The surface that the binder covered in these models was a mostly helical face of the target, where nonpolar and aromatic side chains lay among acidic and basic ones, with loops at the edges. The target was an AMED_5909 family protein from Pseudonocardiaceae, possibly a single domain of it, and the binder was a nanobody of 113 residues.

Target sequence: MDERRPAAVWQDVQACQTLMQVHEALARLRPPKGADAARWVTYRRRSAAAYEQIADIDRGHHHEALYWAQRERTQANEIARHGVPKPGGSGAGQS

Starting nanobody: DVQLVESGGGLVQPGGSLRLSCAASESISGIAMMAWYRQGPGEQRELVAVIADTGFTLYADSVKGRFTISRDNAKNMVYLLMSNLRPEDTAVYYCNRDMEGPWGQGTQVTVSS

Folding the sequences together gives this model.
């Protein structure tokens, strides 16, 4: 029973008017520890889009918002290529 | 995971200052974002300040101009210098990396006359 959760949750991010609000909203949307690569890639790419959008709304933080957008895209692309980095040194996917 | 330990809280009068410290168990030079959060009684944890590995800083409107976040990668420390403290700044303050858990115990700041 979770068909409504993605649309309702991401609407909160799209309503943000400041970069700080975007940071807070994205923290609440963070996938749980152990989520698979597809979940993390989706999160990172949607986060990048949110930072791009806020860059034109919160103009006093335009360049900072674009910095975070690029960072999120870079992380999404790394996960798409290499999978989710594993904590605690499981041996899989290292270096 | 990097372990983070907050310290430096205490009881202070309105208008006073405190410097909070966040000690990391490992190097923080590779951590893109360090942040301070706070949680008042019965409230949700809120983001207070952010510092990027590039040196960019960002503050909540409620603390802008009064708080300063900094990081010392050589000492694996993050700081929050709080000035002109107000009763509404009373909270447990938490340090966190990349907006990820887990959370530490935090350090209590109480602003009261």
């Amino acid at each position: 029973m979770d068909e409504r959760r993605p649309a309702a949750v991401w609407q909160d991010v799209q309503a943000c008017q400041t970069l700080m609000q975007v940071h807070e909203a994205l923290a609440r949307l963070r996938p749980p520890k152990g989520a698979d690569a597809a979940r993390w890639v989706t999160y990172r790419r949607r986060s990048a889009a949110a930072y791009e959008q806020i860059a034109d709304i919160d103009r006093g933080h335009h360049h900072e918002a674009l910095y975070w957008a690029q960072r999120e895209r870079t992380q999404a692309n790394e996960i798409a290529r290499h999978g989710v980095p594993k904590p605690g040194g499981s041996g899989a996917g290292q270096s | 995971d990097v372990q983070l330990v907050e310290s430096g809280g205490g009881l202070v009068q309105p208008g006073g200052s405190l410097r909070l410290s966040c000690a990391a168990s490992e190097s923080i030079s590779g951590i893109a974002m360090m942040a301070w959060y706070r949680q008042g009684p019965g409230e949700q944890r809120e983001l207070v300040a952010v510092i990027a590995d590039t040196g960019f800083t960002l503050y909540a409107d409620s603390v802008k101009g009064r708080f300063t976040i900094s990081r010392d990668n050589a000492k694996n420390m993050v700081y929050l210098l709080m000035s002109n403290l107000r009763p509404e700044d009373t909270a447990v303050y938490y340090c966190n990396r990349d907006m990820e858990g887990p959370w530490g115990q935090g350090t209590q700041v109480t602003v009261s006359s």

All structures and effects on binding described here came from prediction, and none was measured at the bench. Residues were numbered sequentially along each chain, without an antibody numbering scheme. Each variant carried one edit to the parent, meaning the best design up to that point.

The starting nanobody had no reliable placement on the target, so its residues had no contacts to assign. The first variant, D98W, replaced an acid in CDR3 with a large aromatic ring. It ranked lower, and its placement was still uncertain.

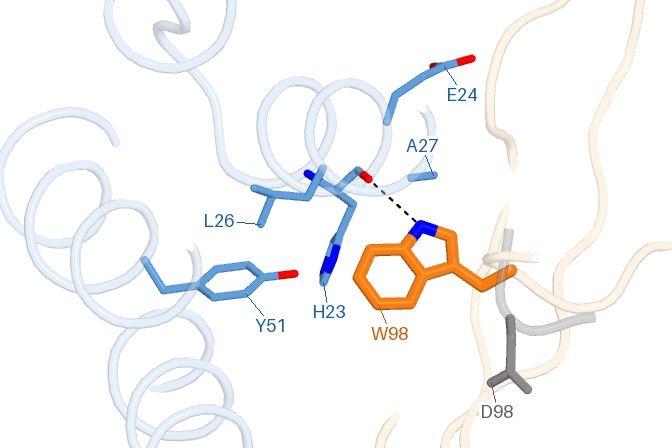
D98W near target H23, E24 and Y51, with the old side chain in gray, the new in orange and target residues in blue. Here and below, any dashes link polar atoms that lie close in one sampled model; some don't hold up in repeat predictions, and the text doesn't count them.

T57I exchanged a CDR2 threonine, also without known partners, for a larger, nonpolar side chain. Computed binding went down, and no dependable complex emerged to explain why.

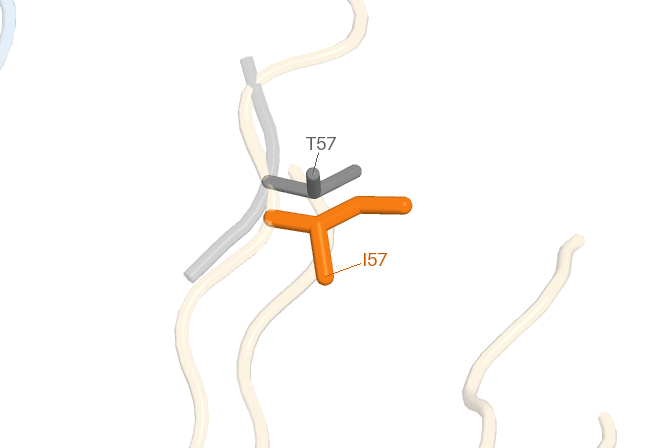
T57I, with no target residue close enough to draw.

Next door, L58F turned a leucine with no assigned contacts into an aromatic residue. This was a poorer predicted binder, again without a settled position.

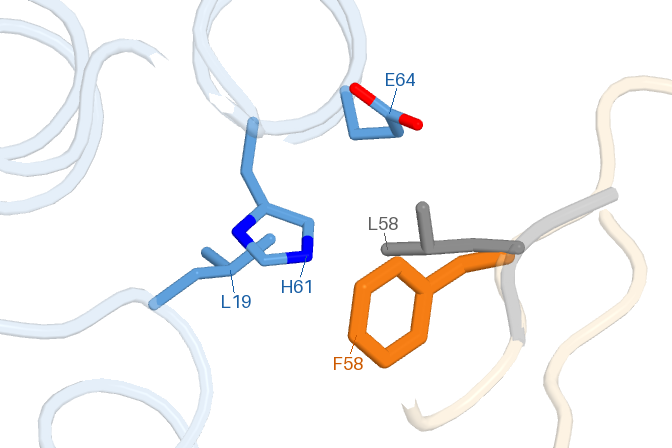
L58F near target L19, H61 and E64.

D98G removed the CDR3 aspartate's side chain altogether. Predicted affinity fell and the docking stayed unresolved. Both replacements at this position had lost to aspartate, for reasons the models could not show.

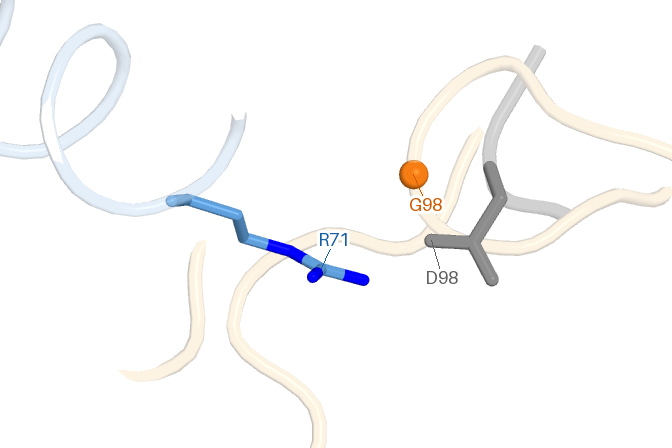
D98G near target R71.

A52M put a long, flexible side chain in place of a CDR2 alanine whose partners were likewise unknown. The variant ranked lower and remained unplaced, leaving the starting design as the parent.

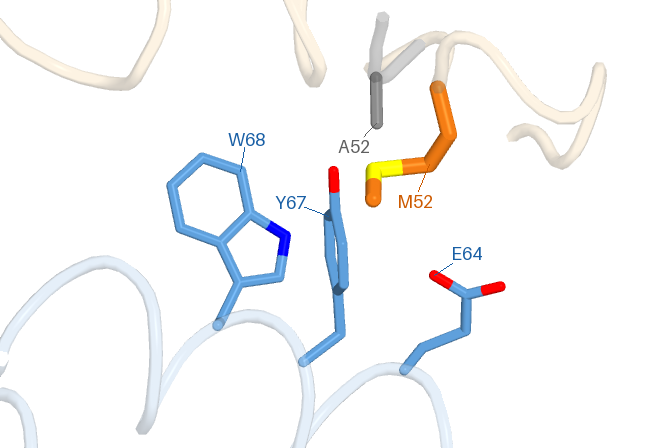
A52M near target E64, Y67 and W68.

T57A trimmed the CDR2 threonine, which still had no defined contacts, to a methyl group. Computed binding went up, and this variant became the parent. The nanobody now had a defined pose, although A57 itself made no consistent contact with the target. Since isoleucine had done worse, a side chain without branching near the backbone may have suited the shape of CDR2.

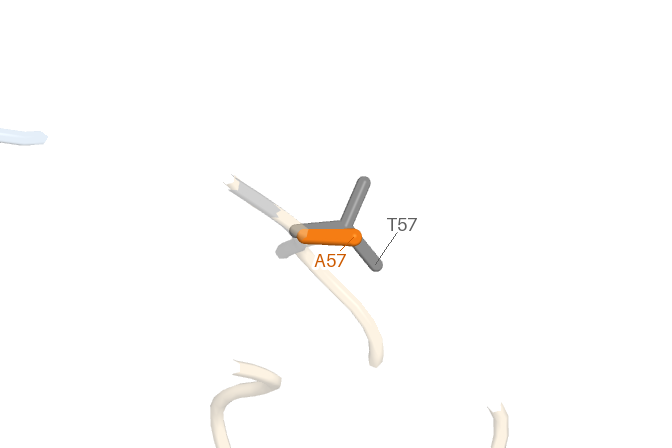
T57A, with no target residue within drawing range.

L58S put a small hydroxyl side chain where leucine had rested against target L19, M20 and H61. Predicted affinity rose, and the edit was kept. S58 formed a hydrogen bond with target W68, and the nanobody shifted. Binder I31 gained a backbone hydrogen bond to target R71 and contact with Q75, while binder L47 met target H23. Binder A32 lost its packing on target W68 and R71, and binder D53 its hydrogen bond to target Y67. A polar partner for the tryptophan probably helped, though the shift made the cause hard to isolate.

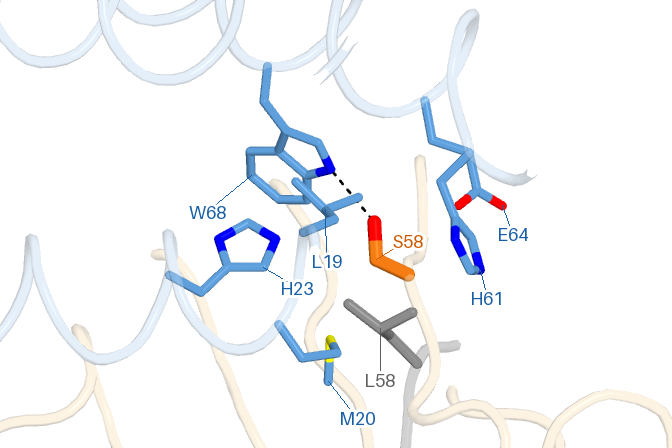
L58S among target L19, M20, H23 and W68.

In CDR3, R97S shortened an arginine that only grazed target G88. The variant was expected to be a weaker binder and was dropped. Serine had no lasting target contact, and binder I31 lost its hold on target R71 and Q75. The arginine may have supported the nanobody's own loops, as its slight target contact explained little.

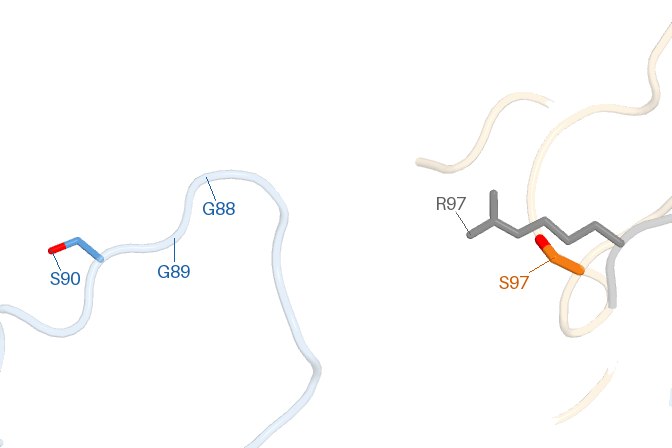
R97S near target G88, G89 and S90.

I31V took one carbon from the CDR1 residue that touched target Q75 and bonded through its backbone to R71. Computed binding was about the same, so the parent stayed. V31 kept neither contact. Binder D1 also lost a salt bridge to target K33, and binder L47 its contacts with target H23 and E24, while the backbone of binder Y59 gained a hydrogen bond to target H61. The I31 contacts therefore appeared dispensable.

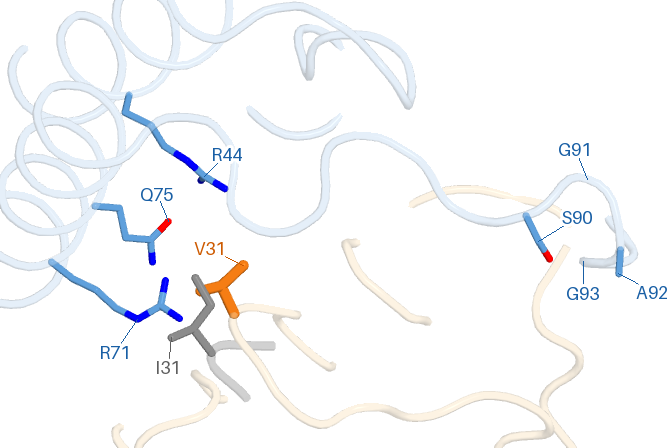
I31V near target R44, R71 and Q75.

A32F placed an aromatic ring at a CDR1 position where alanine just brushed target R71. Predicted affinity hardly moved, and the edit was not kept. The ring lay against target W68, R71 and E72, but binder D1 and I31 lost their contacts, so gains and losses may have cancelled.

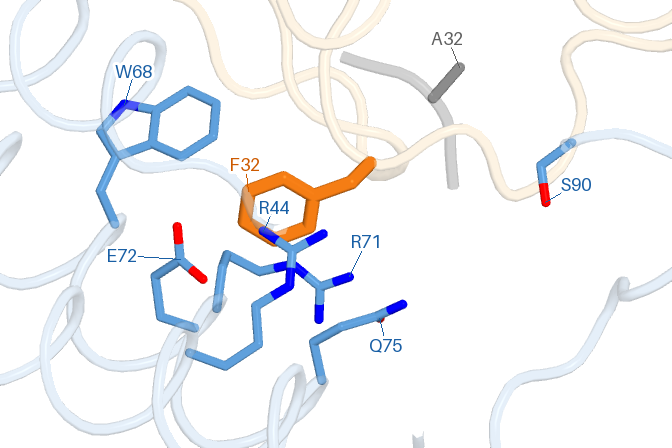
A32F near target W68, R71 and E72.

A32T gave the same lightly touching alanine a small polar replacement. It ranked about level with the parent, which was retained. Threonine also only skimmed target R71, and the backbone bond from binder I31 to that arginine disappeared.

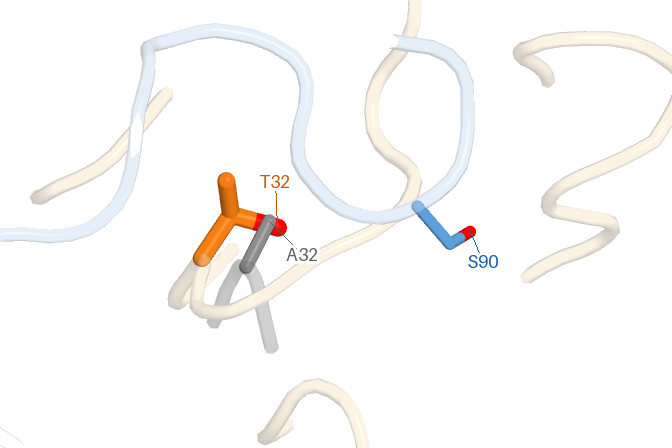
A32T near target S90.

A32E replaced that alanine, with its marginal R71 contact, by a longer, negatively charged side chain. This was a better predicted binder and became the parent. E32 formed salt bridges with target R30, R44 and R71. Binder Y59 gained a backbone hydrogen bond to target H61, and binder K64 bonded to the backbone of target G60. The binder's D1 and I31 contacts were lost, and its D61 came near the like-charged target D58. As neither bulk nor a hydroxyl had helped at position 32, matching the charge of the arginine cluster was the likely source of the gain.

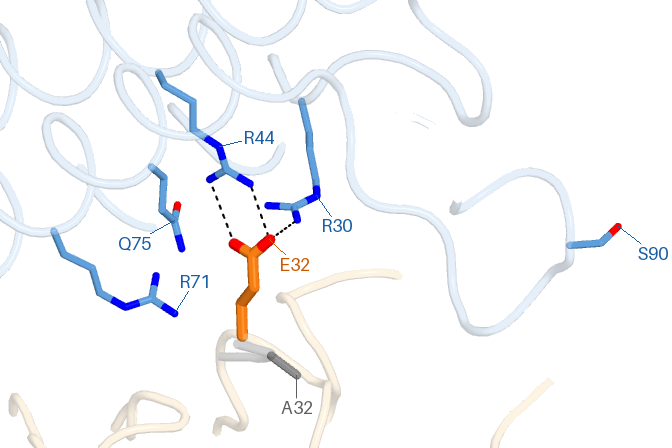
A32E with target R30, R44 and R71.

S58D introduced an acid in place of the serine that was hydrogen bonded to target W68. Computed binding went up, and the edit was carried forward. Binder D58 kept that bond, added one to target H23, and fitted against L19, M20 and E64. Binder A60 also settled onto target M20, though binder E32 lost its bridge to target R71 and binder F56 left target W68. Aspartate seemed to combine some of leucine's packing with the hydrogen bonding that leucine and phenylalanine could not supply.

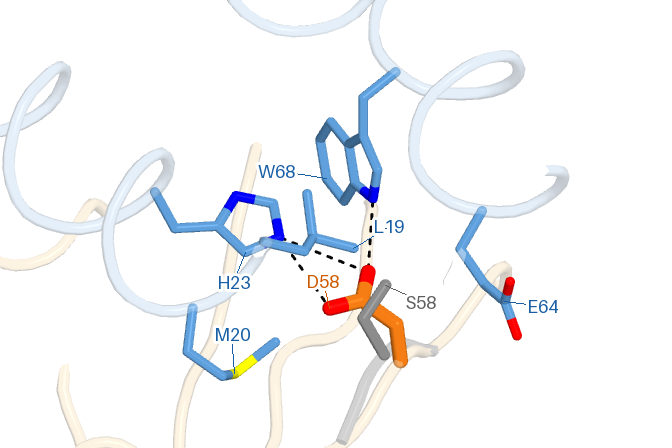
S58D among target L19, M20, H23, E64 and W68.

E32R reversed the charge of the glutamate that paired with target R30 and R44 and lay close to E72. Predicted affinity fell sharply, and the edit was discarded. R32 instead bridged to target E64 and lay against Y67, while binder A60 lost target M20. The arginine cluster presumably repelled the new positive charge, and a salt bridge elsewhere did not compensate.

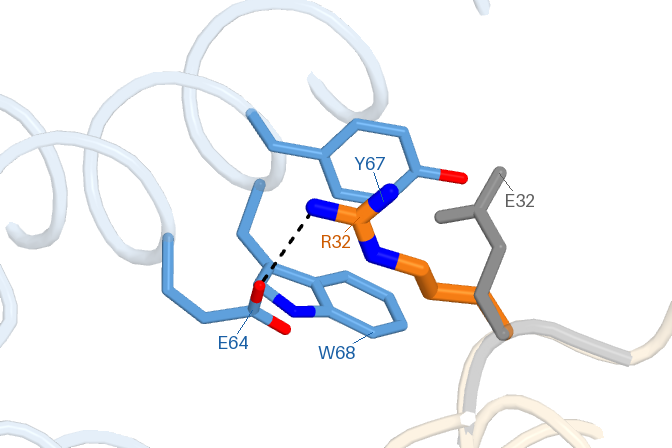
E32R near target E64, Y67 and W68, with the old binder overlaid on the new pose.

E100G removed a CDR3 glutamate that formed a salt bridge with target R30. Computed binding was essentially unchanged, and the parent stood. Glycine made no persistent contact. The bridge apparently added little, perhaps because binder E32 already paired with the same arginine.

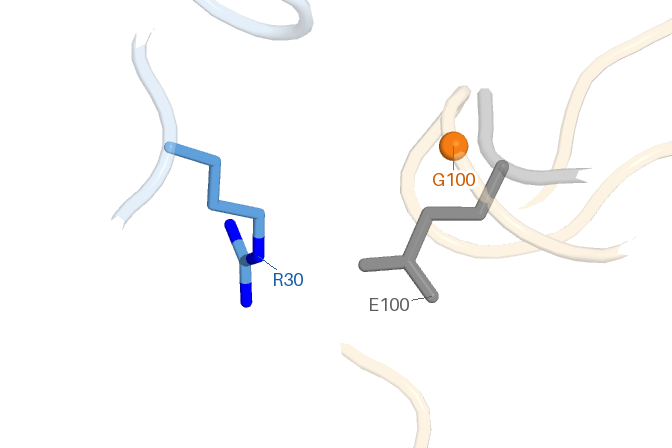
E100G near target R30.

V50Q put a longer, polar side chain where a CDR2 valine had packed against target H23 and W68. The variant ranked far lower and was set aside. Q50 found no stable partner, and the nanobody moved on the target. A compact nonpolar group probably fitted against those two rings in a way that an amide could not.

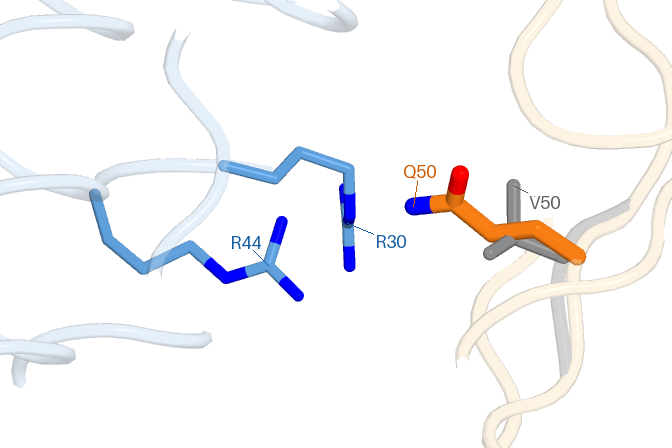
V50Q near target R30 and R44, with the old binder overlaid on the new pose.

F56I swapped the CDR2 ring lying against target E64 and Y67 for a branched aliphatic side chain. It was a much poorer predicted binder and was not kept. Isoleucine retained only the Y67 contact, and binder A60 came away from target M20. The site seemed to need the ring's broad, flat face as well as its nonpolar character.

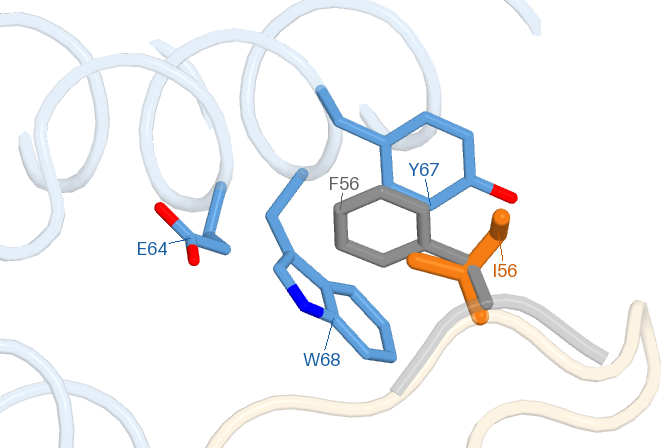
F56I near target E64, Y67 and W68.

A52V added two methyl groups to the alanine that sat against target W68. Computed binding went down steeply, and the parent was retained. Valine touched both W68 and R71, binder E32 regained target R71, and binder F56 regained target W68. However, the acids of binder D58 and target E64 drew close, and binder K64 lost its bond to target G60. Extra bulk may have disturbed a tight fit despite the added contacts, which would also agree with the earlier result for methionine.

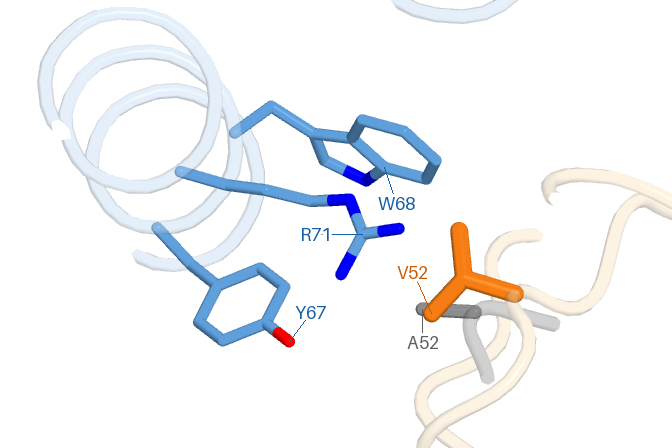
A52V near target Y67, W68 and R71.

The best design overall was the parent established by S58D, which differed from the start by A32E, T57A and L58D. It ranked far higher than the starting nanobody and had a confidently predicted interface.

Final nanobody: DVQLVESGGGLVQPGGSLRLSCAASESISGIEMMAWYRQGPGEQRELVAVIADTGFADYADSVKGRFTISRDNAKNMVYLLMSNLRPEDTAVYYCNRDMEGPWGQGTQVTVSS

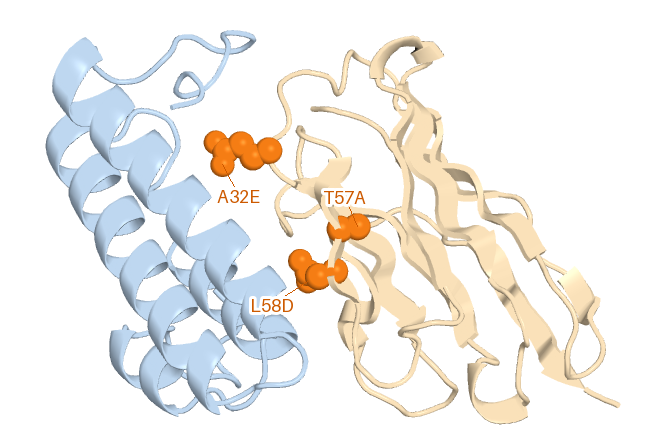
The whole final complex, with the target in pale blue, the binder in pale orange and the changed side chains as orange spheres.

The predictions favored an interface carried mainly by CDR2, closely fitted around target H23, Y67 and W68. On the binder, that meant a compact nonpolar residue at 50, alanine at 52, an aromatic ring at 56, alanine at 57 and a short hydrogen bond acceptor at 58, where aspartate did best. In CDR1, they favored an acid at 32 facing target R30 and R44. Binder M33, L47, D53, T54 and M99 also contacted the target but were never varied. Binder positions 31 and 100 tolerated smaller residues, while R97 and D98 did better than their replacements on the parents tested. The changes to avoid, by these predictions, were a positive charge at 32, a long polar side chain at 50, added bulk at 52 and loss of the ring at 56.